Computed substitutions in a nanobody facing the Arp2/3 complex 34 kDa subunit

A tryptophan on a β-strand is the most distinctive residue of the site described here. It lies near a strand tyrosine, a short glycine-containing loop and a helix that carries both acidic and greasy side chains. A broad aromatic surface like this can take flat or oily partners, while the polar groups around it call for hydrogen bonds or matched charge. The site belongs to the Arp2/3 complex 34 kDa subunit of Eutreptiella gymnastica, and the sequence shown may be only one domain of it. The Arp2/3 complex starts new actin filaments as branches on existing ones.

Target sequence: MAVPENLIVNLTFNPPELSILGSIKQGTLDKLMEKLQAHLPQATSSSPGQKSVLEFTYSDSPPHWYAKLPSAYCNEELGQSQFMLIIIDALEHGSEVGGSDWKLKASDAHNHDDSKVTYKFFFVQKV

The binder is a nanobody, a single antibody domain that usually reaches its target through three loops, CDR1, CDR2 and CDR3. Residues are numbered sequentially along each chain shown, not by an antibody scheme.

Starting nanobody: DVQLVESGGGVVQPGGSLRLSCVASGYAFSIFDMGWYRQAPGKEREKVAHINDDGKTDYADSAKGRFTISRDESKNTVYLQMNSLRPEDTAAYYCRASIKYPPRDYWGQGTLVTVSS

Structures and effects alike are computed, not measured: each effect comes from comparing how a structure prediction model scores the interfaces. Each step applies its substitutions to the current lead, the best design so far. For the starting nanobody, the model finds no placement on the target that can be trusted.

Step 1 is Y27Q, in CDR1. With no reliable starting placement, no contacts can be assigned to the binder's Tyr27. Versus the starting design, the Y27Q variant is probably the stronger binder, and it becomes the current lead. The new Gln27 rests against the target's Asp60. A polar, uncharged side chain is a reasonable neighbor for an acid, though without an earlier pose this remains a tentative reading.

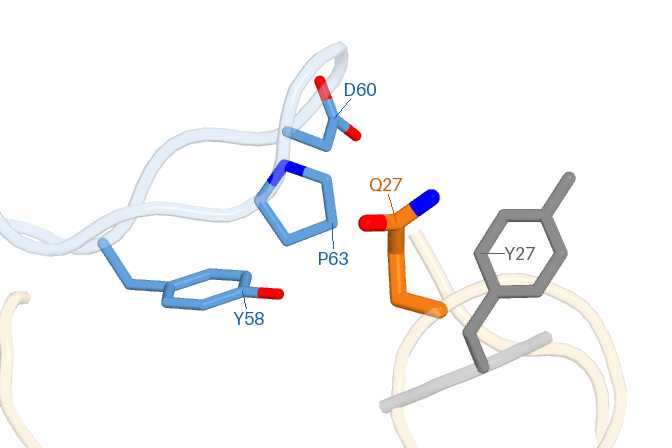
Close-up of Y27Q, with the old side chain gray, the new one orange and the target's Tyr58, Asp60 and Pro63 blue; the old binder is laid onto the new pose. The close-ups each come from a single predicted structure, whose polar contacts are dashed; the text follows the consensus of the predictions, so the two can differ.

Step 2 is I99L + K100R, in CDR3. The binder's Ile99 packs against the target's Tyr58 and Trp65, while Lys100 forms a backbone hydrogen bond to Gln26 and a salt bridge with Asp30. If I99L + K100R goes ahead, the current lead is predicted to be outperformed as a binder of the target, so both substitutions are kept. Leu99 makes only light contact with Gln26 and Trp65. Arg100 keeps both of the lysine's interactions and also packs on Gln26, so its larger side chain may account for some of the gain, but the two changes are not separated.

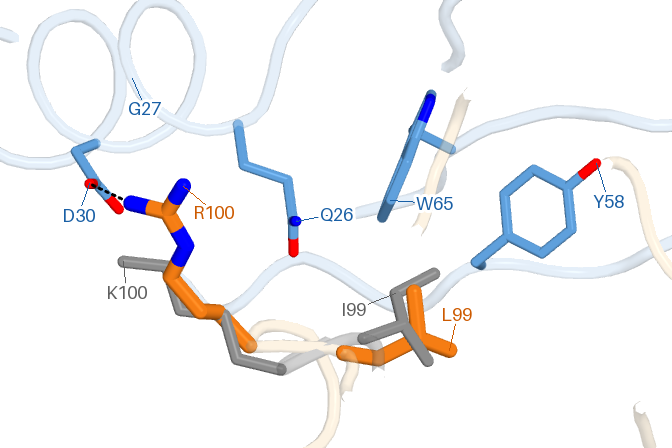
Close-up of K100R and I99L, with the target's Gln26, Gly27, Asp30, Tyr58 and Trp65 drawn.

Step 3 is A28Y + D54N + P102A, one substitution in each CDR. The binder's Ala28 grazes the target's Tyr58, Asp54 packs on Gly98, and Pro102 packs on Thr57. Once A28Y + D54N + P102A is introduced, the binder is predicted to become a tighter one, and all three changes are carried forward. Tyr28 now packs on Gly22, Ser23 and Pro63, and its side chain hydrogen-bonds to the backbone of Gly22. Asn54 stays against Gly98 and gains a hydrogen bond to Lys25, while Ala102 only brushes Tyr58. There are costs: the binder's Tyr101 loses its packing on Phe56 and a backbone bond with Tyr58, and its Asp1 comes near the like-charged Asp60. The new tyrosine adds the most contact, which may explain part of the gain.

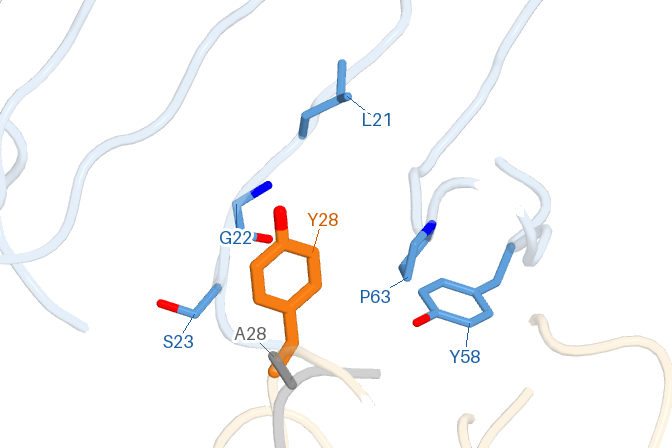
Close-up of A28Y, with the target's Leu21, Gly22, Ser23, Tyr58 and Pro63 drawn and the old binder laid onto the new pose.

Step 4 is I31F, in CDR1. The binder's Ile31 packs on the target's Ser23 and Tyr58, and its backbone hydrogen-bonds to Gln26. Our calculations indicate that I31F strongly disfavors complex formation with the target, so the lead is unchanged. No trustworthy placement remains from which to read contacts for Phe31. Since this substitution acts alone, the effect belongs to it, and the greater bulk of phenylalanine is the likely cause.

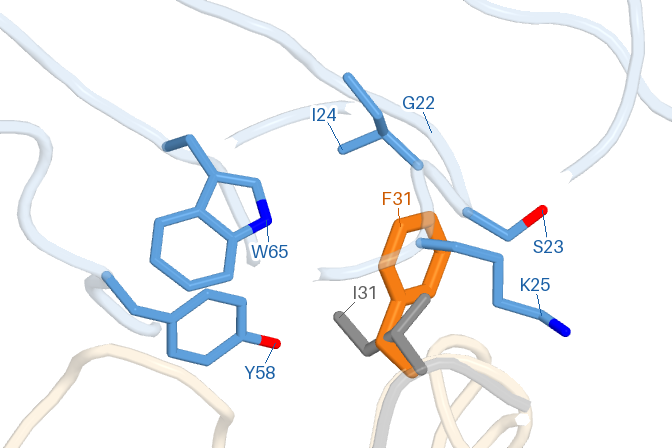
Close-up of I31F, laid onto the earlier design's pose, with the target's Gly22, Ser23, Ile24, Lys25, Tyr58 and Trp65 drawn.

Step 5 is Q27M + F32L, both in CDR1. The binder's Gln27 lies against the target's Pro63, and Phe32 packs on Tyr58. Versus the current lead, the Q27M + F32L variant is probably much the weaker binder, and it is set aside. The nanobody settles in a different pose, in which neither Met27 nor Leu32 keeps a stable contact with the target. Leucine lacks the aromatic ring that faced Tyr58, which may contribute, but the share of each change is unknown.

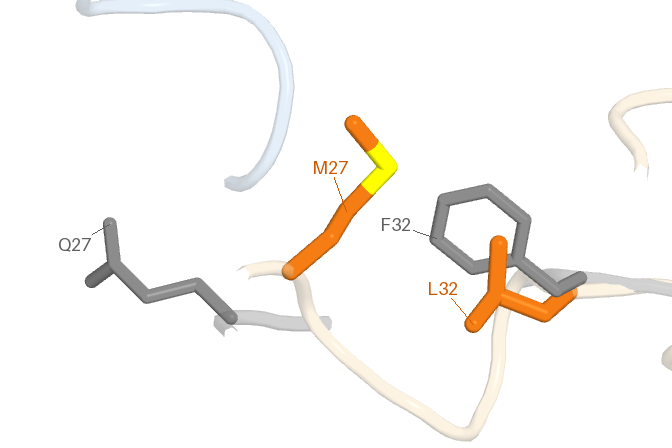
Close-up of Q27M and F32L, with the old binder laid onto the new pose and no target residue close enough to be drawn.

Step 6 is Y28K + S30Q, again in CDR1. The binder's Tyr28 packs on the target's Gly22, Ser23 and Pro63 and bonds through its side chain to the Gly22 backbone, whereas Ser30 only skims Ser23 and Lys25. If Y28K + S30Q goes ahead, the current lead is expected to remain the better binder by a wide margin, and it stays in place. The model gives no dependable pose for the variant. Lysine has no aromatic ring to lay against this loop, a plausible reason, although S30Q may also contribute.

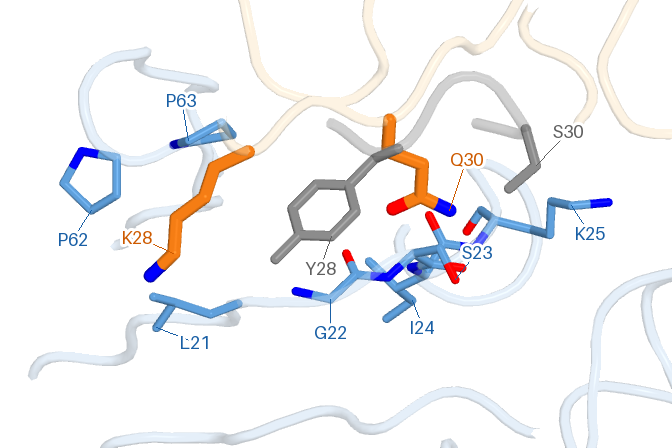
Close-up of Y28K and S30Q, laid onto the earlier design's pose, with the target's Leu21, Gly22, Ser23, Ile24, Lys25, Pro62 and Pro63 drawn.

Step 7 is F32Y + Y101V, in CDR1 and CDR3. The binder's Phe32 packs on the target's Tyr58. Its Tyr101 packs on Leu29, Asp30, Met33 and Trp65 and hydrogen-bonds to Asp30. Once F32Y + Y101V is introduced, the binder is predicted to become a tighter one, and both changes join the lead. Tyr32 touches Gln26 and Tyr58 only lightly. Val101 packs on Gln26, Leu29, Met33 and Trp65, with a backbone bond to Gln26. Elsewhere, the side chains of Asn54 and Arg104 gain bonds to the backbones of Val97 and Tyr58, and Ala102 packs on Thr57, while Arg100 loses its salt bridge with Asp30. A compact, greasy valine plausibly suits Leu29 and Met33, but the pair is not separated.

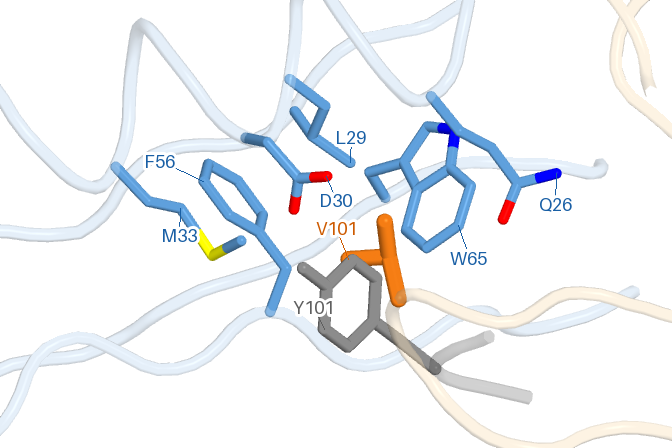
Close-up of Y101V, with the target's Gln26, Leu29, Asp30, Met33, Phe56 and Trp65 drawn.

Step 8 is I31T + N54R, in CDR1 and CDR2. The binder's Ile31 still packs on the target's Ser23 and Tyr58 and holds its backbone bond to Gln26. Asn54 packs on Gly98 and bonds through its side chain to the Val97 backbone. Our calculations indicate that I31T + N54R strongly disfavors complex formation with the target, and the lead stands. The variant has no reliable pose. Threonine offers less greasy surface than isoleucine, and arginine is much larger than asparagine; either could be responsible.

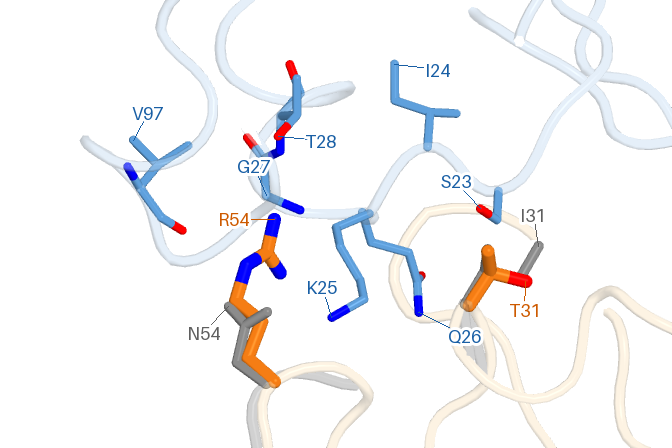
Close-up of N54R and I31T, laid onto the earlier design's pose, with the target's Ser23, Ile24, Lys25, Gln26, Gly27, Thr28 and Val97 drawn.

Step 9 is V101H + A102I, in CDR3. The binder's Val101 packs on the target's Gln26, Leu29, Met33 and Trp65 and makes a backbone bond to Gln26, while Ala102 sits on Thr57. Versus the current lead, the V101H + A102I variant is probably the weaker binder, and it is not adopted. His101 gains a hydrogen bond to Asp30 but keeps only Met33 and Trp65 as packing partners and loses the backbone bond. Ile102 moves its packing to Tyr58. The polar histidine may suit the greasy helix face less well than valine, though A102I could also matter.

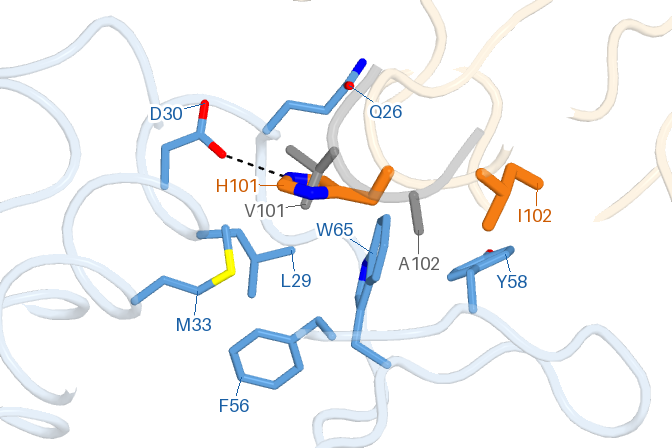
Close-up of V101H and A102I, with the target's Gln26, Leu29, Asp30, Met33, Phe56, Tyr58 and Trp65 drawn.

Step 10 is L99K, in CDR3. The binder's Leu99 now packs on the target's Gln26, Tyr58 and Trp65. If L99K goes ahead, the current lead is predicted to remain much the better binder of the target, so leucine is retained. The pose can no longer be trusted. This is a lone change, and the likely reason is the cost of placing a charged side chain where a greasy one met two aromatic rings.

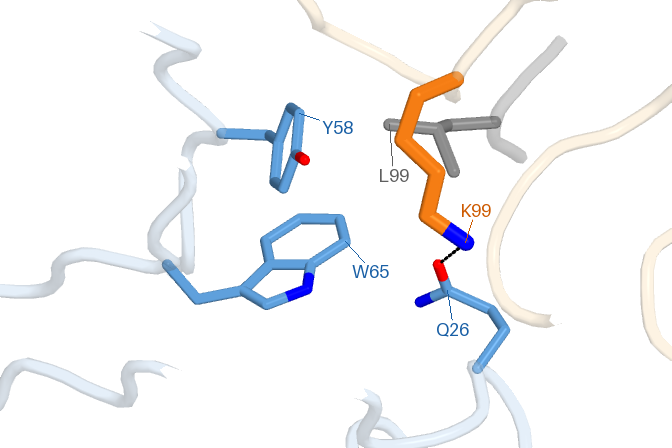
Close-up of L99K, with the target's Gln26, Tyr58 and Trp65 drawn.

Step 11 is D53P + Y106H, in CDR2 and CDR3. The binder's Asp53 packs on the target's Lys25 and Gln26, with a backbone bond to Lys25 and a side-chain bond to the Gln26 backbone. Tyr106 only grazes Asp60. Once D53P + Y106H is introduced, the binder is predicted to become a far weaker one, and neither change is kept. No firm placement survives. Proline's side chain cannot form the hydrogen bond that aspartate made, a likely factor, though Y106H is not ruled out.

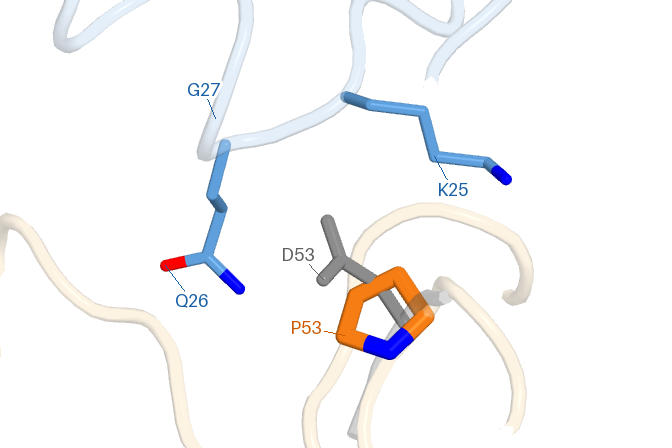
Close-up of D53P, laid onto the earlier design's pose, with the target's Lys25, Gln26 and Gly27 drawn.

Step 12 is Y28L + D53Y, in CDR1 and CDR2. The binder's Tyr28 and Asp53 hold the contacts already described, at the target's Gly22, Ser23 and Pro63 and at its Lys25 and Gln26. Our calculations indicate that Y28L + D53Y strongly disfavors complex formation with the target, and the lead is unchanged. Again no pose is dependable. Leucine cannot replace the tyrosine's side-chain hydrogen bond, and tyrosine lacks aspartate's negative charge beside Lys25; the result does not divide the loss between them.

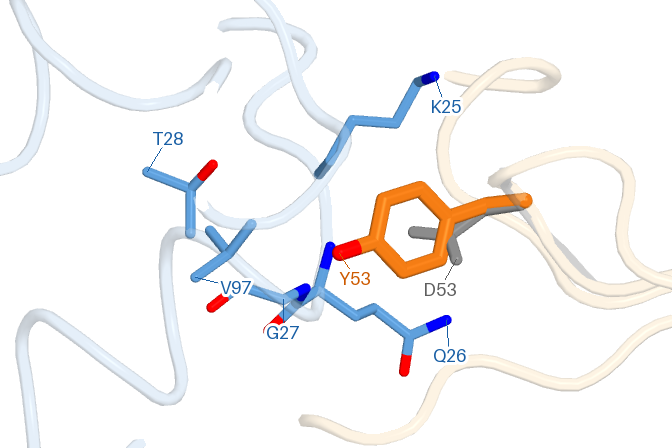
Close-up of D53Y, laid onto the earlier design's pose, with the target's Lys25, Gln26, Gly27, Thr28 and Val97 drawn.

Step 13 is Y28W + R100H, in CDR1 and CDR3. The binder's Tyr28 has the same loop contacts, and Arg100 packs on the target's Gln26 and makes a backbone bond to it. Versus the current lead, the Y28W + R100H variant is probably the weaker binder, and it is dropped. Trp28 keeps the packing and adds Leu21, but loses the bond to the Gly22 backbone. His100 keeps its Gln26 contacts and gains side-chain bonds to Gln26 and Asp30. Elsewhere, the binder's Asp33 loses a hydrogen bond to Gln26 and Asp53 no longer packs there. The missing tyrosine bond is one possible reason, but the contacts do not settle it.

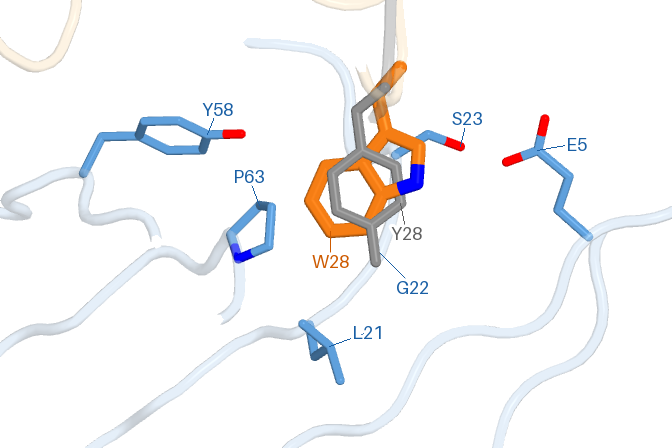
Close-up of Y28W, with the target's Glu5, Leu21, Gly22, Ser23, Tyr58 and Pro63 drawn.

Step 14 is P103K + R104L, in CDR3. The binder's Pro103 has no lasting contact with the target, whereas the side chain of Arg104 bonds to the Tyr58 backbone and forms a salt bridge with Asp60. If P103K + R104L goes ahead, the current lead is predicted to be outperformed as a binder of the target, and both changes are carried forward. Lys103 still has no settled contact, and Leu104 merely brushes Tyr58. Ala102 gains packing on Trp65, while Asp33 loses its bond to Gln26 and Asp53 its packing there. More is lost than gained on this count, so the contacts do not explain the result.

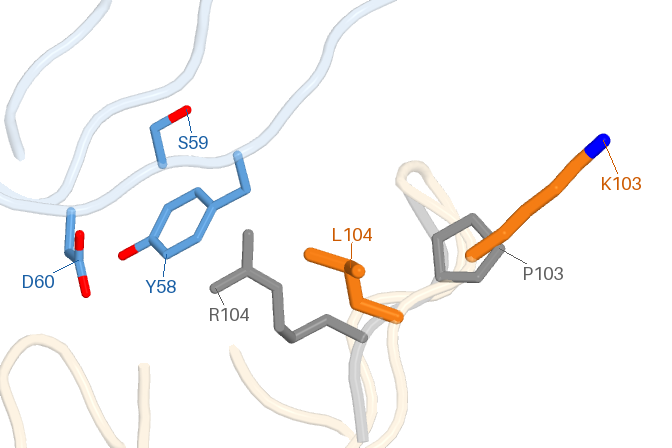
Close-up of R104L and P103K, with the target's Tyr58, Ser59 and Asp60 drawn.

Step 15 is Y28E + D33T, in CDR1. The binder's Tyr28 remains packed on the target's Gly22, Ser23 and Pro63 and bonded to the Gly22 backbone, while Asp33 lightly touches Gln26. Once Y28E + D33T is introduced, the binder is predicted to become a far weaker one, and the lead is kept. No credible pose is left. Glutamate has no aromatic ring to pack on the loop, a probable contributor, with the role of D33T unresolved.

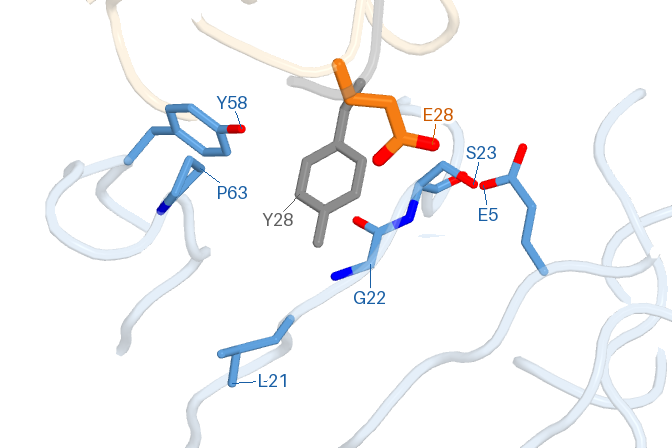
Close-up of Y28E, laid onto the earlier design's pose, with the target's Glu5, Leu21, Gly22, Ser23, Tyr58 and Pro63 drawn.

The overall best is therefore the lead set at step 14, which carries Y27Q + A28Y + F32Y + D54N + I99L + K100R + Y101V + P102A + P103K + R104L. It is predicted to bind far better than the starting nanobody, and the model places it on the target with confidence.

Final nanobody: DVQLVESGGGVVQPGGSLRLSCVASGQYFSIYDMGWYRQAPGKEREKVAHINDNGKTDYADSAKGRFTISRDESKNTVYLQMNSLRPEDTAAYYCRASLRVAKLDYWGQGTLVTVSS

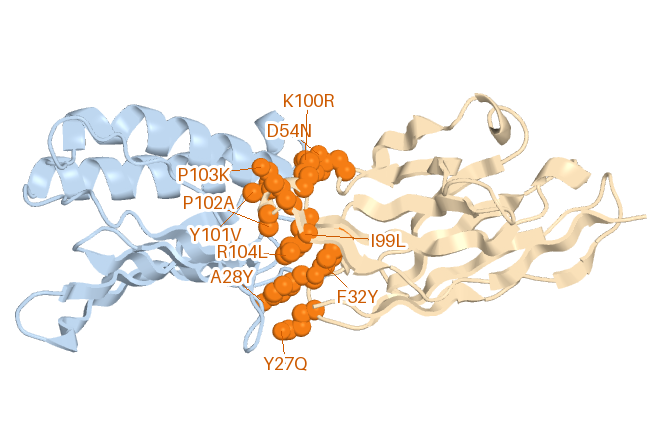
The whole final complex, with the target pale blue, the binder pale orange and the side chains that differ from the start shown as orange spheres.

Taken together, the predictions favor a binder that meets the aromatic strands with greasy side chains and the nearby loop with well-placed polar groups. At position 99, leucine lies against the target's Tyr58 and Trp65, and a positive charge there is strongly disfavored. At position 31, isoleucine is preferred: phenylalanine alone is predicted to be very harmful, and threonine fares badly too, though only alongside N54R. At position 101, a small greasy residue facing Leu29, Met33 and Trp65 looks better than tyrosine or histidine, although each comparison included a second change. Position 28 favors tyrosine, which can both pack on the Gly22 loop and hydrogen-bond to it. Lysine, leucine, glutamate and, less severely, tryptophan all appear in weaker variants, each with a partner substitution. Position 53 appears to want aspartate near Lys25 and Gln26, since proline and tyrosine both accompany large predicted losses. Backbone bonds to Gln26 from positions 31, 100 and 101 recur in the final model and seem worth preserving. Less certain are the benefits of asparagine at 54, arginine at 100 and the changes at 103 and 104, which were only tried in combination. The binder's Asp1 still sits near the like-charged Asp60, an unfavorable pairing that no step addresses.